Q: The target is ribosomal-protein-alanine N-acetyltransferase from Cyanobacteriota.

Target sequence: MTILQLKLLTPDLLPAVVELDRLCLGGLWNESGYQRELDSPNSDLVIWTHPTQGQPLSGLQPISVQVAQTPPLPVIGIGCLWAIVDEAHITLLAIHPDYRGLGLGADLLRALLQLAQQRGLSHATLEVKPSNHIALSLYQKFGFQIAGRRKKYYADTGEDALILWLSGLPSLI

Starting minibinder: DPEHFTEEEIEELMEKLEALIEEHEYDEEEQEEIDKFMEFLENEGTKVPKKELVKKVFRFMMQYMKIDGADIMDFVLGLLK

Co-folded model of the target and the binder:
């Protein structure tokens, strides 16, 4: 049994995040891409990692989970938000395949929304494949509503993106 | 008016976007939507508050520009200087 916590990403964990990206996202960003996000004052990067790694989520109580097996990577979840004007854009939300179905994605999303609240943002938005029923169900449980679509947004499948919108962020959590 | 872009700023934005568009190939439907957005910038760009225009430009670039999203974020946030 291993304890994992939600943390802010630190540079020493970049290789682990890149490996997780390859596993979950097909190599969306490389190490320099994640370093760029770490250096940006308009990005928050949150990870599931060991309690002694990363930095605490400032102003939030520790968010922990116990898992049955020792994870094969130091990082088994990654989430990113971009603060653009008054909107939090959730650009990444990925959990290692062997650790799905344990509520880790929901806790990660909640932490991102709490960070958006701390930044004083009013709304959250994201794009999701219609075929990603698990992610869509998760977002709708948090109160995201389908607000539109972008034609042929996903190059790999040719699918439209569903645009999801969450209002009232300052009072949500 | 500090809350709106000038015509010169809109022209510069359009030139930068056109350069990025010219580097890639788009189908007819994509090109039609790109043309509509460029027309919107030309006709309405100075009339929309800066913050609202930046959000529209970001969404357009994320959908149509074939560059890294972090470059897009830096580009659009740079418009608010």
């Amino acid at each position: 049994m291993t304890i994992l916590q939600l943390k802010l990403l630190t540079p020493d964990l970049l290789p682990a995040v890149v490996e997780l990206d390859r596993l979950c996202l097909g190599g969306l960003w490389n190490e320099s891409g994640y370093q760029r996000e770490l250096d940006s004052p308009n990005s928050d990067l949150v990870i599931w990692t060991h309690p002694t790694q990363g930095q605490p989520l400032s102003g939030l109580q520790p968010i922990s989970v116990q898992v049955a097996q020792t994870p094969p990577l130091p990082v088994i979840g990654i989430g990113c938000l971009w603060a653009i004007v008054d909107e939090a854009h959730i650009t990444l939300l990925a959990i290692h395949p062997d650790y799905r179905g344990l509520g880790l994605g929901a806790d990660l999303l909640r932490a991102l929304l709490q960070l958006a609240q701390q930044r004083g943002l009013s709304h959250a938005t994201l794009e999701v494949k219609p075929s990603n029923h698990i992610a869509l169900s998760l977002y709708q449980k948090f109160g995201f509503q389908i607000a539109g679509r972008r034609k042929k947004y996903y190059a790999d499948t040719g699918e439209d993106a569903l645009i999801l919108w969450l209002s009232g962020l300052p009072s949500l959590i | 008016d500090p809350e709106h872009f000038t015509e010169e700023e809109i022209e510069e934005l359009m030139e930068k976007l056109e350069a990025l568009i010219e580097e890639h190939e788009y189908d007819e439907e994509e090109q039609e939507e790109i043309d509509k957005f460029m027309e919107f910038l030309e006709n309405e760009g100075t009339k929309v508050p800066k913050k609202e225009l930046v959000k529209k430009v970001f969404r357009f670039m994320m959908q149509y520009m074939k560059i890294d999203g972090a470059d897009i974020m830096d580009f659009v946030l740079g418009l608010l200087k």

A: Every structure and binding effect here is a computer prediction, not a measurement.

Q: In the first trial, what does Lys51Val/Gln63Glu/Met73His do to the minibinder's binding?

A: It weakens predicted binding, so the starting sequence remains the working design. Val51 still rests on the target's Val85, and Glu63 adds a salt bridge to its Arg150. But where Met73 lies against the target's Trp82 and Ile84, His73 reaches only Trp82, and the binder's Leu77 also leaves Ile84. A polar ring may suit this hydrophobic patch poorly, though the mutations are not tested separately.

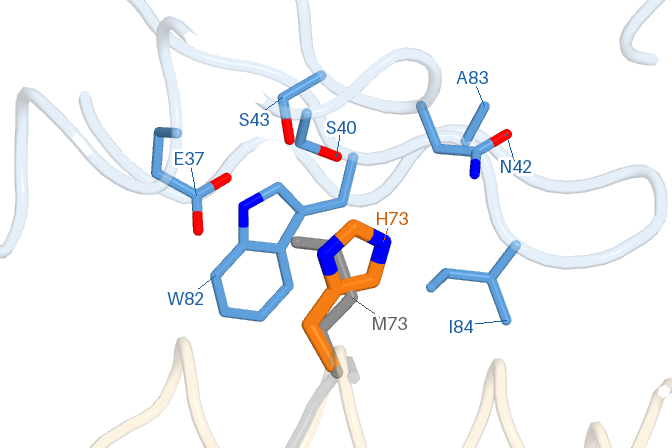
Met73His near the target's Trp82 and Ile84, with the old side chain gray, the new one orange and target residues blue. Each close-up shows one of several predicted models, with close polar atoms joined by dashes; the discussion ignores those that don't recur across predictions.

Q: Compare Arg59Val/Met62Arg/Leu80Val with the working design: which binds more tightly?

A: The working design, by a wide predicted margin. The variant has no reliable placement, so only the old contacts offer clues. Valine cannot replace Arg59's salt bridge to the target's Glu87, and Arg62 puts a charge where methionine covers the target's Trp82. Leu80 only grazes the target to begin with.

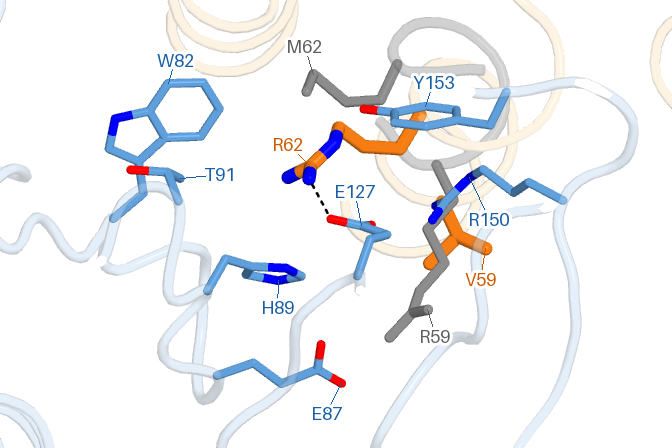
Met62Arg and Arg59Val with the target's Trp82, Glu87 and Arg150.

Q: What would you expect Lys51Arg/Ala70Met/Met73Leu to do to binding strength?

A: Probably strengthen it, and this becomes the working design. Ala70 touches only the target's Arg36, whereas the longer Met70 also reaches Glu37 and Trp82. Leu73 preserves the packing against the target's Trp82 and Ile84, and Arg51 stays on its Val85, although the binder's Leu77 loses Ile84. The extra surface covered by Met70 is a plausible source of the gain.

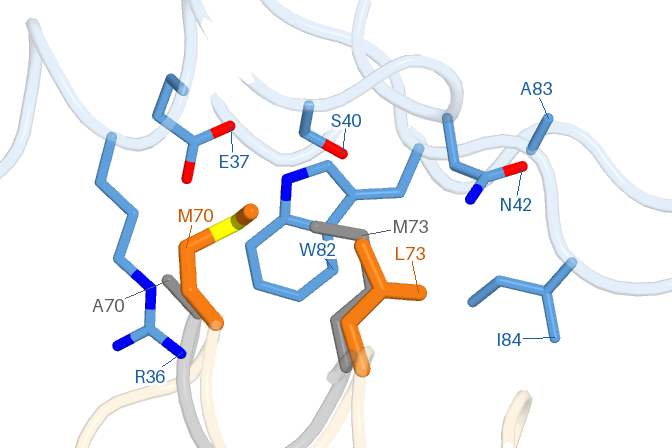
Met73Leu and Ala70Met beside the target's Arg36, Glu37, Trp82 and Ile84.

Q: Does Arg51Gln/Arg59Lys/Asp68Gly/Leu80Phe sacrifice binding strength?

A: Yes, predicted strength drops, and the variant is set aside. Gly68 gives up a loop salt bridge to the target's Arg36 and may loosen the backbone. Yet Lys59 keeps the bridge to the target's Glu87, Gln51 still meets its Val85, and Phe80 touches that valine more fully than leucine does. The contacts do not settle the cause.

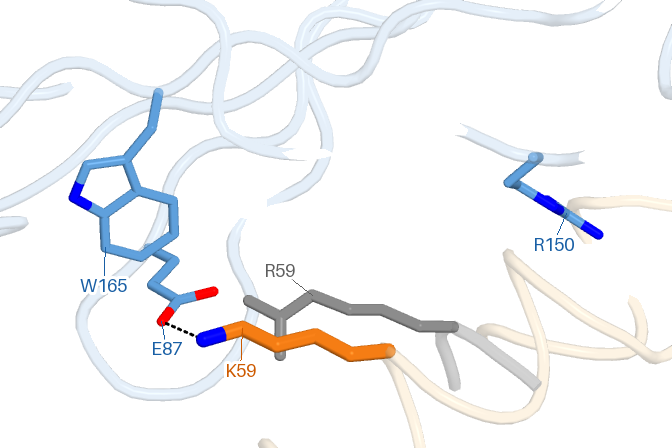
Arg59Lys near the target's Glu87 and Arg150.

Q: Would Lys55Thr/Arg59Trp/Asp71Tyr/Leu77Ile hurt how this binder sticks to the target?

A: Yes, it is predicted to hurt badly. Trp59 trades a salt bridge for a hydrogen bond to the target's Glu87 and spreads over its His89, Thr125 and Ile163. Meanwhile the short Thr55 loses the bridge to the target's Asp86 and most of its packing, Tyr71 loses the bridge to Arg36, and Ile77 only brushes Asn42. The added bulk apparently cannot offset those losses.

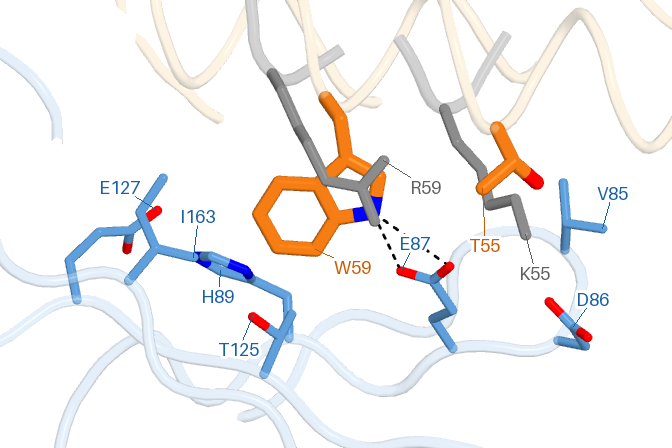
Arg59Trp and Lys55Thr with the target's Val85, Asp86, Glu87 and His89.

Q: What does Arg51Ile/Leu73Ile/Asp74Ser/Leu77Ala do to binding?

A: It greatly weakens predicted binding, leaving no dependable model of the complex. In the working design, these positions meet the target's Val85, its Trp82 and Ile84, its Arg36 and its Asn42, respectively. Serine and alanine shorten the fourth helix's reach, and isoleucine, branched near the backbone, may fit worse than leucine at 73.

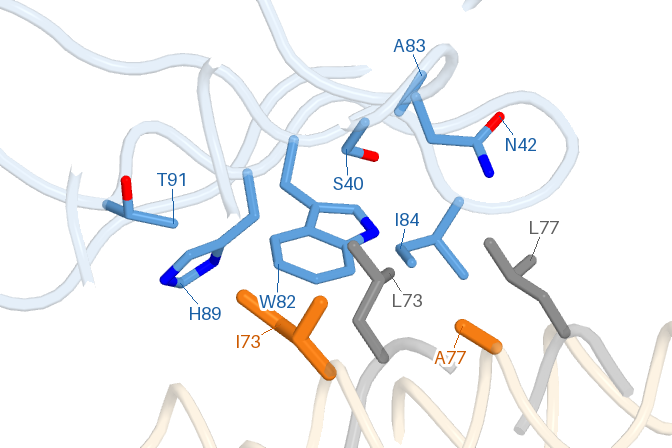
Leu73Ile and Leu77Ala near the target's Asn42, Trp82 and Ile84.

Q: Which binds more tightly, Glu29Ile/Met62Leu/Gln63Leu/Leu73Ile or the working design?

A: The working design is predicted to be far tighter, and the variant finds no convincing position. Nonpolar side chains cannot reproduce Glu29's salt bridge to the target's Lys151 or Gln63's hydrogen bond to its Arg150. Positions 62 and 73, both on the target's Trp82, stay hydrophobic but change shape. Ile73 recurs from the previous trial, which makes it a suspect without isolating it.

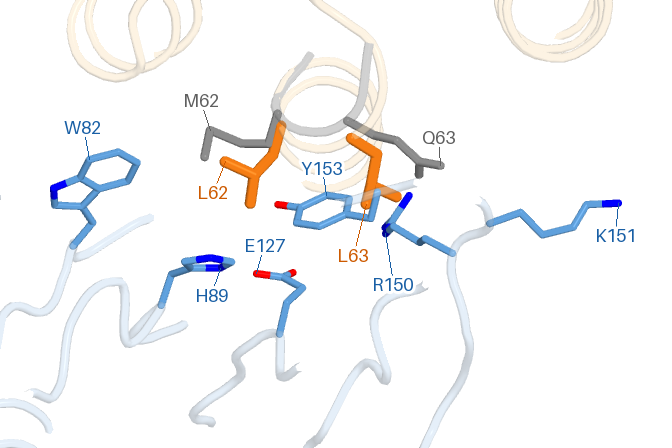
Met62Leu and Gln63Leu, laid onto the earlier design's pose, near the target's Trp82 and Arg150.

Q: What effect would you expect from Asp27Ile/Glu29Arg/Asp71Asn?

A: Probably weaker binding, so nothing is carried forward. The binder's Asp27 and Glu29 pair with the target's Lys152 and Lys151. Ile27 makes no lasting contact, and Arg29 brings a positive charge close to Lys152. Asn71 reduces a salt bridge with the target's Arg36 to a hydrogen bond. Together, these suggest that the target's basic patches prefer acidic partners.

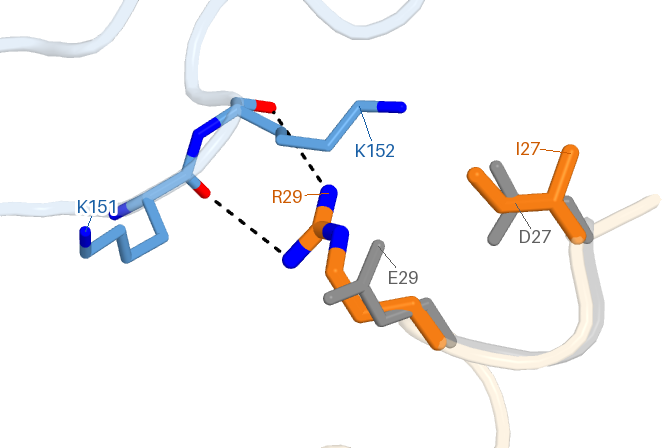
Glu29Arg and Asp27Ile by the target's Lys151 and Lys152.

Q: Does His4Tyr/Asn43Glu/Arg59His cost binding strength?

A: No, predicted strength improves, making this the working design. Binder positions 4 and 43 have no stable target contact before or after. His59 replaces arginine's salt bridge to the target's Glu87 with a hydrogen bond and adds a backbone hydrogen bond with its Arg150. A compact, mostly neutral ring may sit well between those opposite charges, though the other mutations could contribute indirectly.

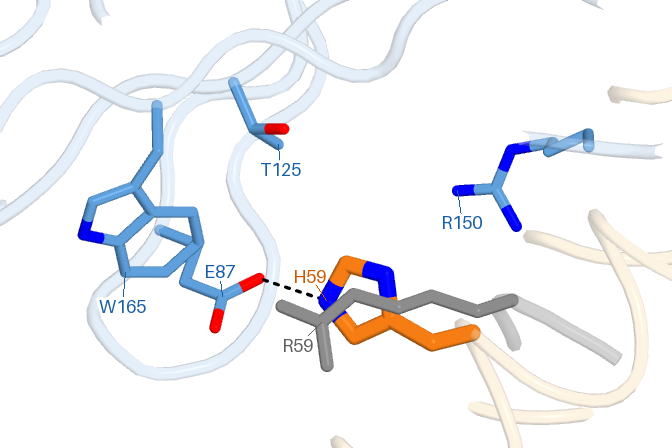
Arg59His with the target's Glu87, Thr125 and Arg150.

Q: Would Gln63Met/Met70Tyr/Leu73Arg hurt binding?

A: Yes, it is predicted to hurt, and the working design stands. Arg73 keeps leucine's packing while gaining a salt bridge to the target's Glu37 and a hydrogen bond to its Ser43. However, Tyr70 loses the target's Trp82 and the backbone hydrogen bond with Arg36, Met63 moves from the target's Arg150 to Ile163, and the binder's Asp74 releases Arg36. Burying a charge beside Trp82 may cost more than the new bonds return.

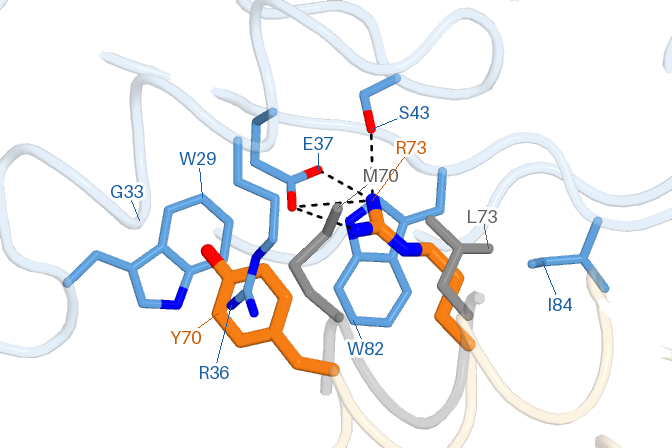
Met70Tyr and Leu73Arg among the target's Arg36, Glu37, Ser43 and Trp82.

Q: What does Val54Ile/Met62Gln/Gln63Thr do to binding?

A: It sharply weakens predicted binding. Ile54 sits more fully on the target's Val85, and Thr63 stays against its Arg150, adding a hydrogen bond. Gln62 gives up methionine's packing on the target's His89 for hydrogen bonds to Glu127 and Arg150. The contacts alone hardly explain so large a drop, but position 62 may need a nonpolar side chain, since polar groups pay to shed their water.

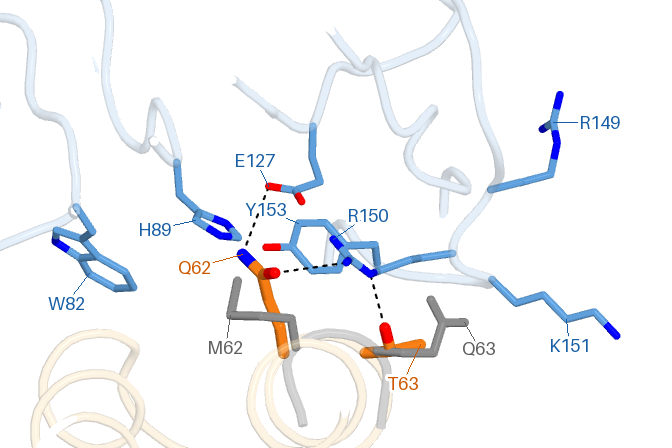
Met62Gln and Gln63Thr near the target's His89, Glu127 and Arg150.

Q: Compare Glu39Arg/Glu43Asn/Glu44Asn/Arg51Lys with the working design: which is the tighter binder?

A: Neither; they look equivalent in the predictions, so the working design stays. Binder positions 39, 43 and 44, on the second helix, hold no target contact either way. Lys51 lies against the target's Val85 as arginine does, so either long side chain seems adequate.

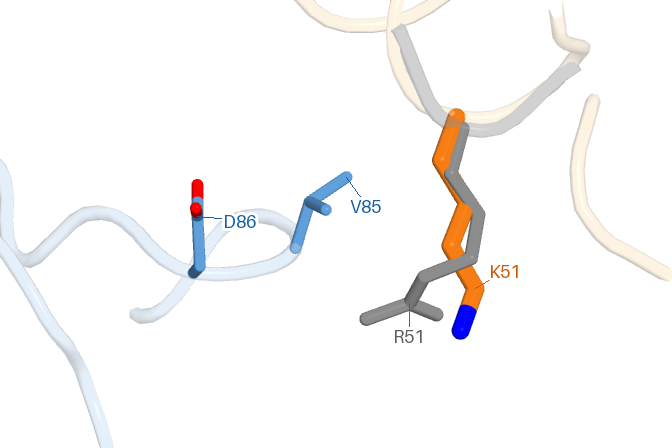
Arg51Lys beside the target's Val85 and Asp86.

Q: What would you expect of Asp27Trp/Lys55Arg/Phe58Glu/Met70Asn?

A: Probably much weaker binding, with no trustworthy pose. Phe58 normally nestles against the target's Trp82, Ile84 and His89, and Met70 also covers Trp82. Glutamate and asparagine would put polar groups on that largely hydrophobic surface. Trp27 cannot keep the salt bridge to the target's Lys152, while Arg55 at least retains the charge that pairs with its Asp86.

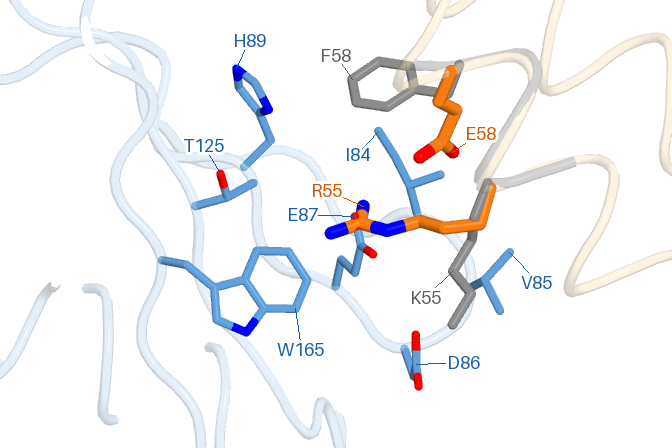
Lys55Arg and Phe58Glu, laid onto the earlier design's pose, near the target's Ile84, Asp86 and His89.

Q: Does Phe58Gly/Asp68Asn/Asp71Gln sacrifice binding strength?

A: Yes, a great deal in the model. Gly58 loses all of the ring's packing on the target's Trp82, Ile84 and His89, and neither Asn68 nor Gln71 holds its Arg36. The binder shifts, also breaking the salt bridges from its Glu29 to Lys151 and its Asp74 to Arg36. This fits an anchoring role for Phe58, although the lost charges may matter too.

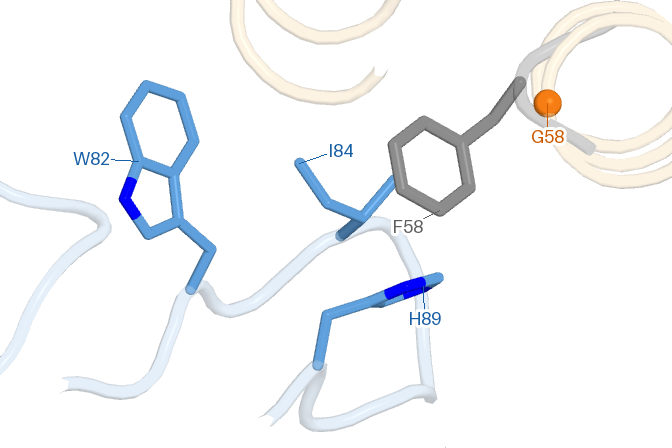
Phe58Gly facing the target's Trp82, Ile84 and His89.

Q: Would Asp1Ser/Glu11Arg/Lys56Met/Met62Leu hurt how the binder sticks?

A: No, it is predicted to help, and it becomes the working design. Binder positions 1, 11 and 56 make no persistent target contact in either form. Leu62 keeps methionine's packing on the target's His89 and adds Arg150, while the binder's His59 gains Thr125 and its Lys55 slips off Glu87. A snugger fit at 62 is plausible but not isolated. Leu62 also appears in the much poorer seventh trial, so its companions there probably account for that loss.

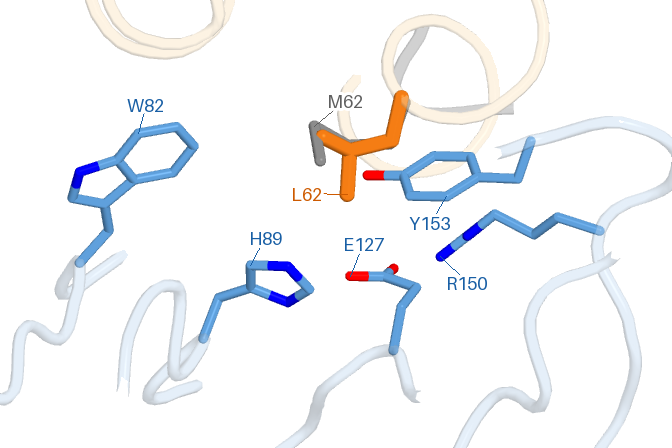
Met62Leu near the target's Trp82, His89 and Arg150.

Q: What does Glu8Ala/Met14Tyr/Asp74Asn do to binding?

A: Nothing notable; predicted binding holds steady, and the mutations are not kept. Binder positions 8 and 14 lie off the interface. Asn74 only skims the target's Arg36 where aspartate forms a salt bridge, and the binder's Met70 exchanges the target's Trp82 for Ser40. The binder's Asp68 and Asp71 may supply enough charge around Arg36.

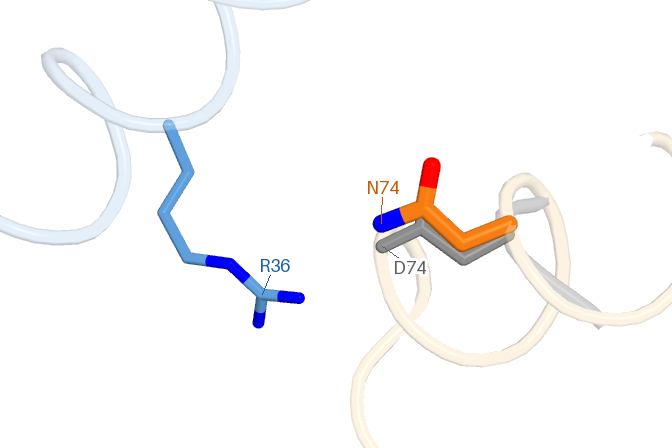
Asp74Asn beside the target's Arg36.

Q: Which binds more tightly, Glu15Ala/Glu22Ala/Asp68Pro or the working design?

A: They are predicted to be about equal, so the working design is retained. The alanines replace first-helix residues that have no steady hold on the target. Pro68 drops the salt bridge to the target's Arg36, which therefore seems dispensable while the binder's Asp71 and Asp74 remain. That missing bridge alone probably does not explain the loss in the Gly68 trial.

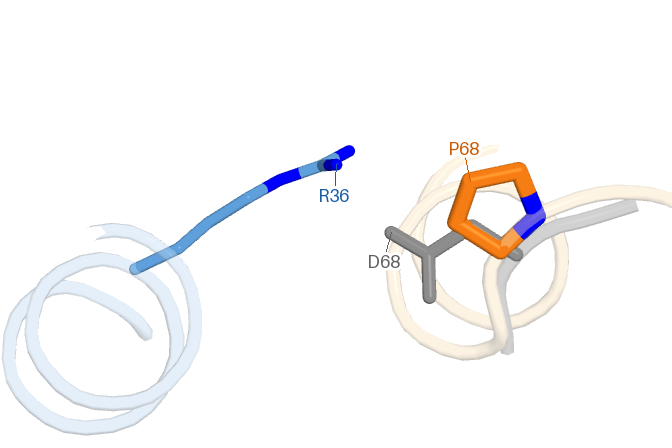
Asp68Pro near the target's Arg36.

Q: What would you expect Lys55Ser/Asp74Glu/Leu77Arg to do?

A: Probably weaken binding severely; the variant cannot be placed with confidence. Serine is too short and uncharged to replace Lys55 against the target's Val85 and Asp86. Arg77 introduces a bulky charge where leucine meets the target's Asn42, while Glu74 lengthens the acid facing its Arg36. The heavy loss echoes the Thr55 variant, but position 77 changes in both.

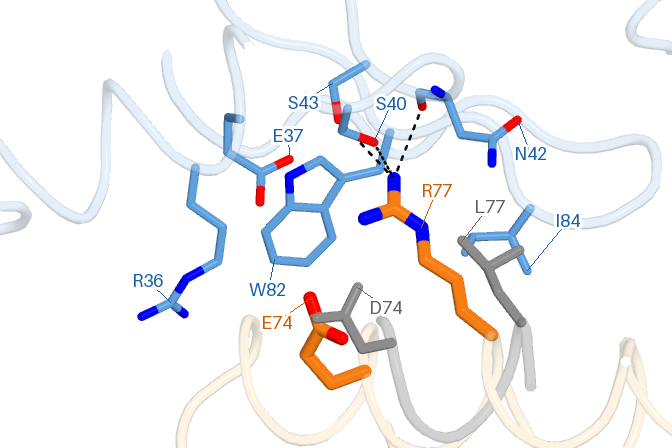
Leu77Arg and Asp74Glu with the target's Arg36, Asn42 and Trp82.

Q: Which design is best overall?

A: The one from the fifteenth trial, which is predicted to bind far better than the start, with a confidently modelled interface. It accumulates Lys51Arg/Ala70Met/Met73Leu, His4Tyr/Asn43Glu/Arg59His and Asp1Ser/Glu11Arg/Lys56Met/Met62Leu.

Final sequence: SPEYFTEEEIRELMEKLEALIEEHEYDEEEQEEIDKFMEFLEEEGTKVPKRELVKMVFHFMLQYMKIDGMDILDFVLGLLK

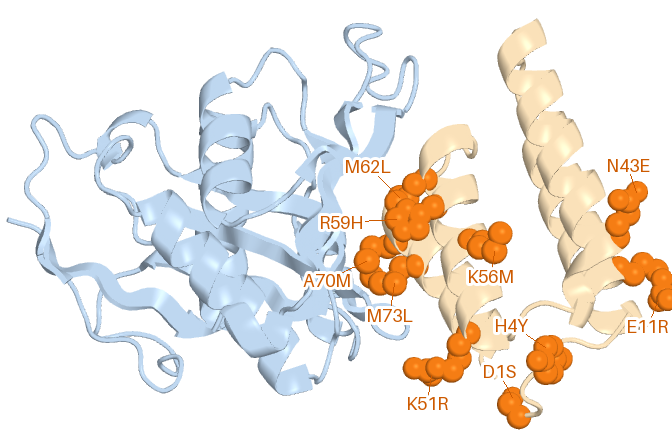
The final complex, with the target pale blue, the binder pale orange and side chains that differ from the start as orange spheres.

Q: What does this target want from a binder?

A: The predictions favor a hydrophobic center on the binder's third and fourth helices: Phe58, Leu62, Met70 and Leu73, covering the target's Trp82, Ile84 and His89. Beside it, they favor a compact hydrogen-bonding His59 between the target's Glu87 and Arg150, Gln63 against Arg150, and Leu77 against Asn42.

Around the edge, they favor complementary charges: the binder's Lys55 for the target's Asp86, acids at 27 and 29 for Lys152 and Lys151, and aspartates around Arg36, where either Asp68 or Asp74 can be spared. Arginine or lysine serves at 51, against the target's Val85.

Although mutations always come in groups, the predictions argue against polar or tiny side chains in the center, isoleucine at 73, shortening Lys55 and removing several acids together. Extra hydrogen bonds or salt bridges are no guarantee of tighter predicted binding, especially when they displace nonpolar packing.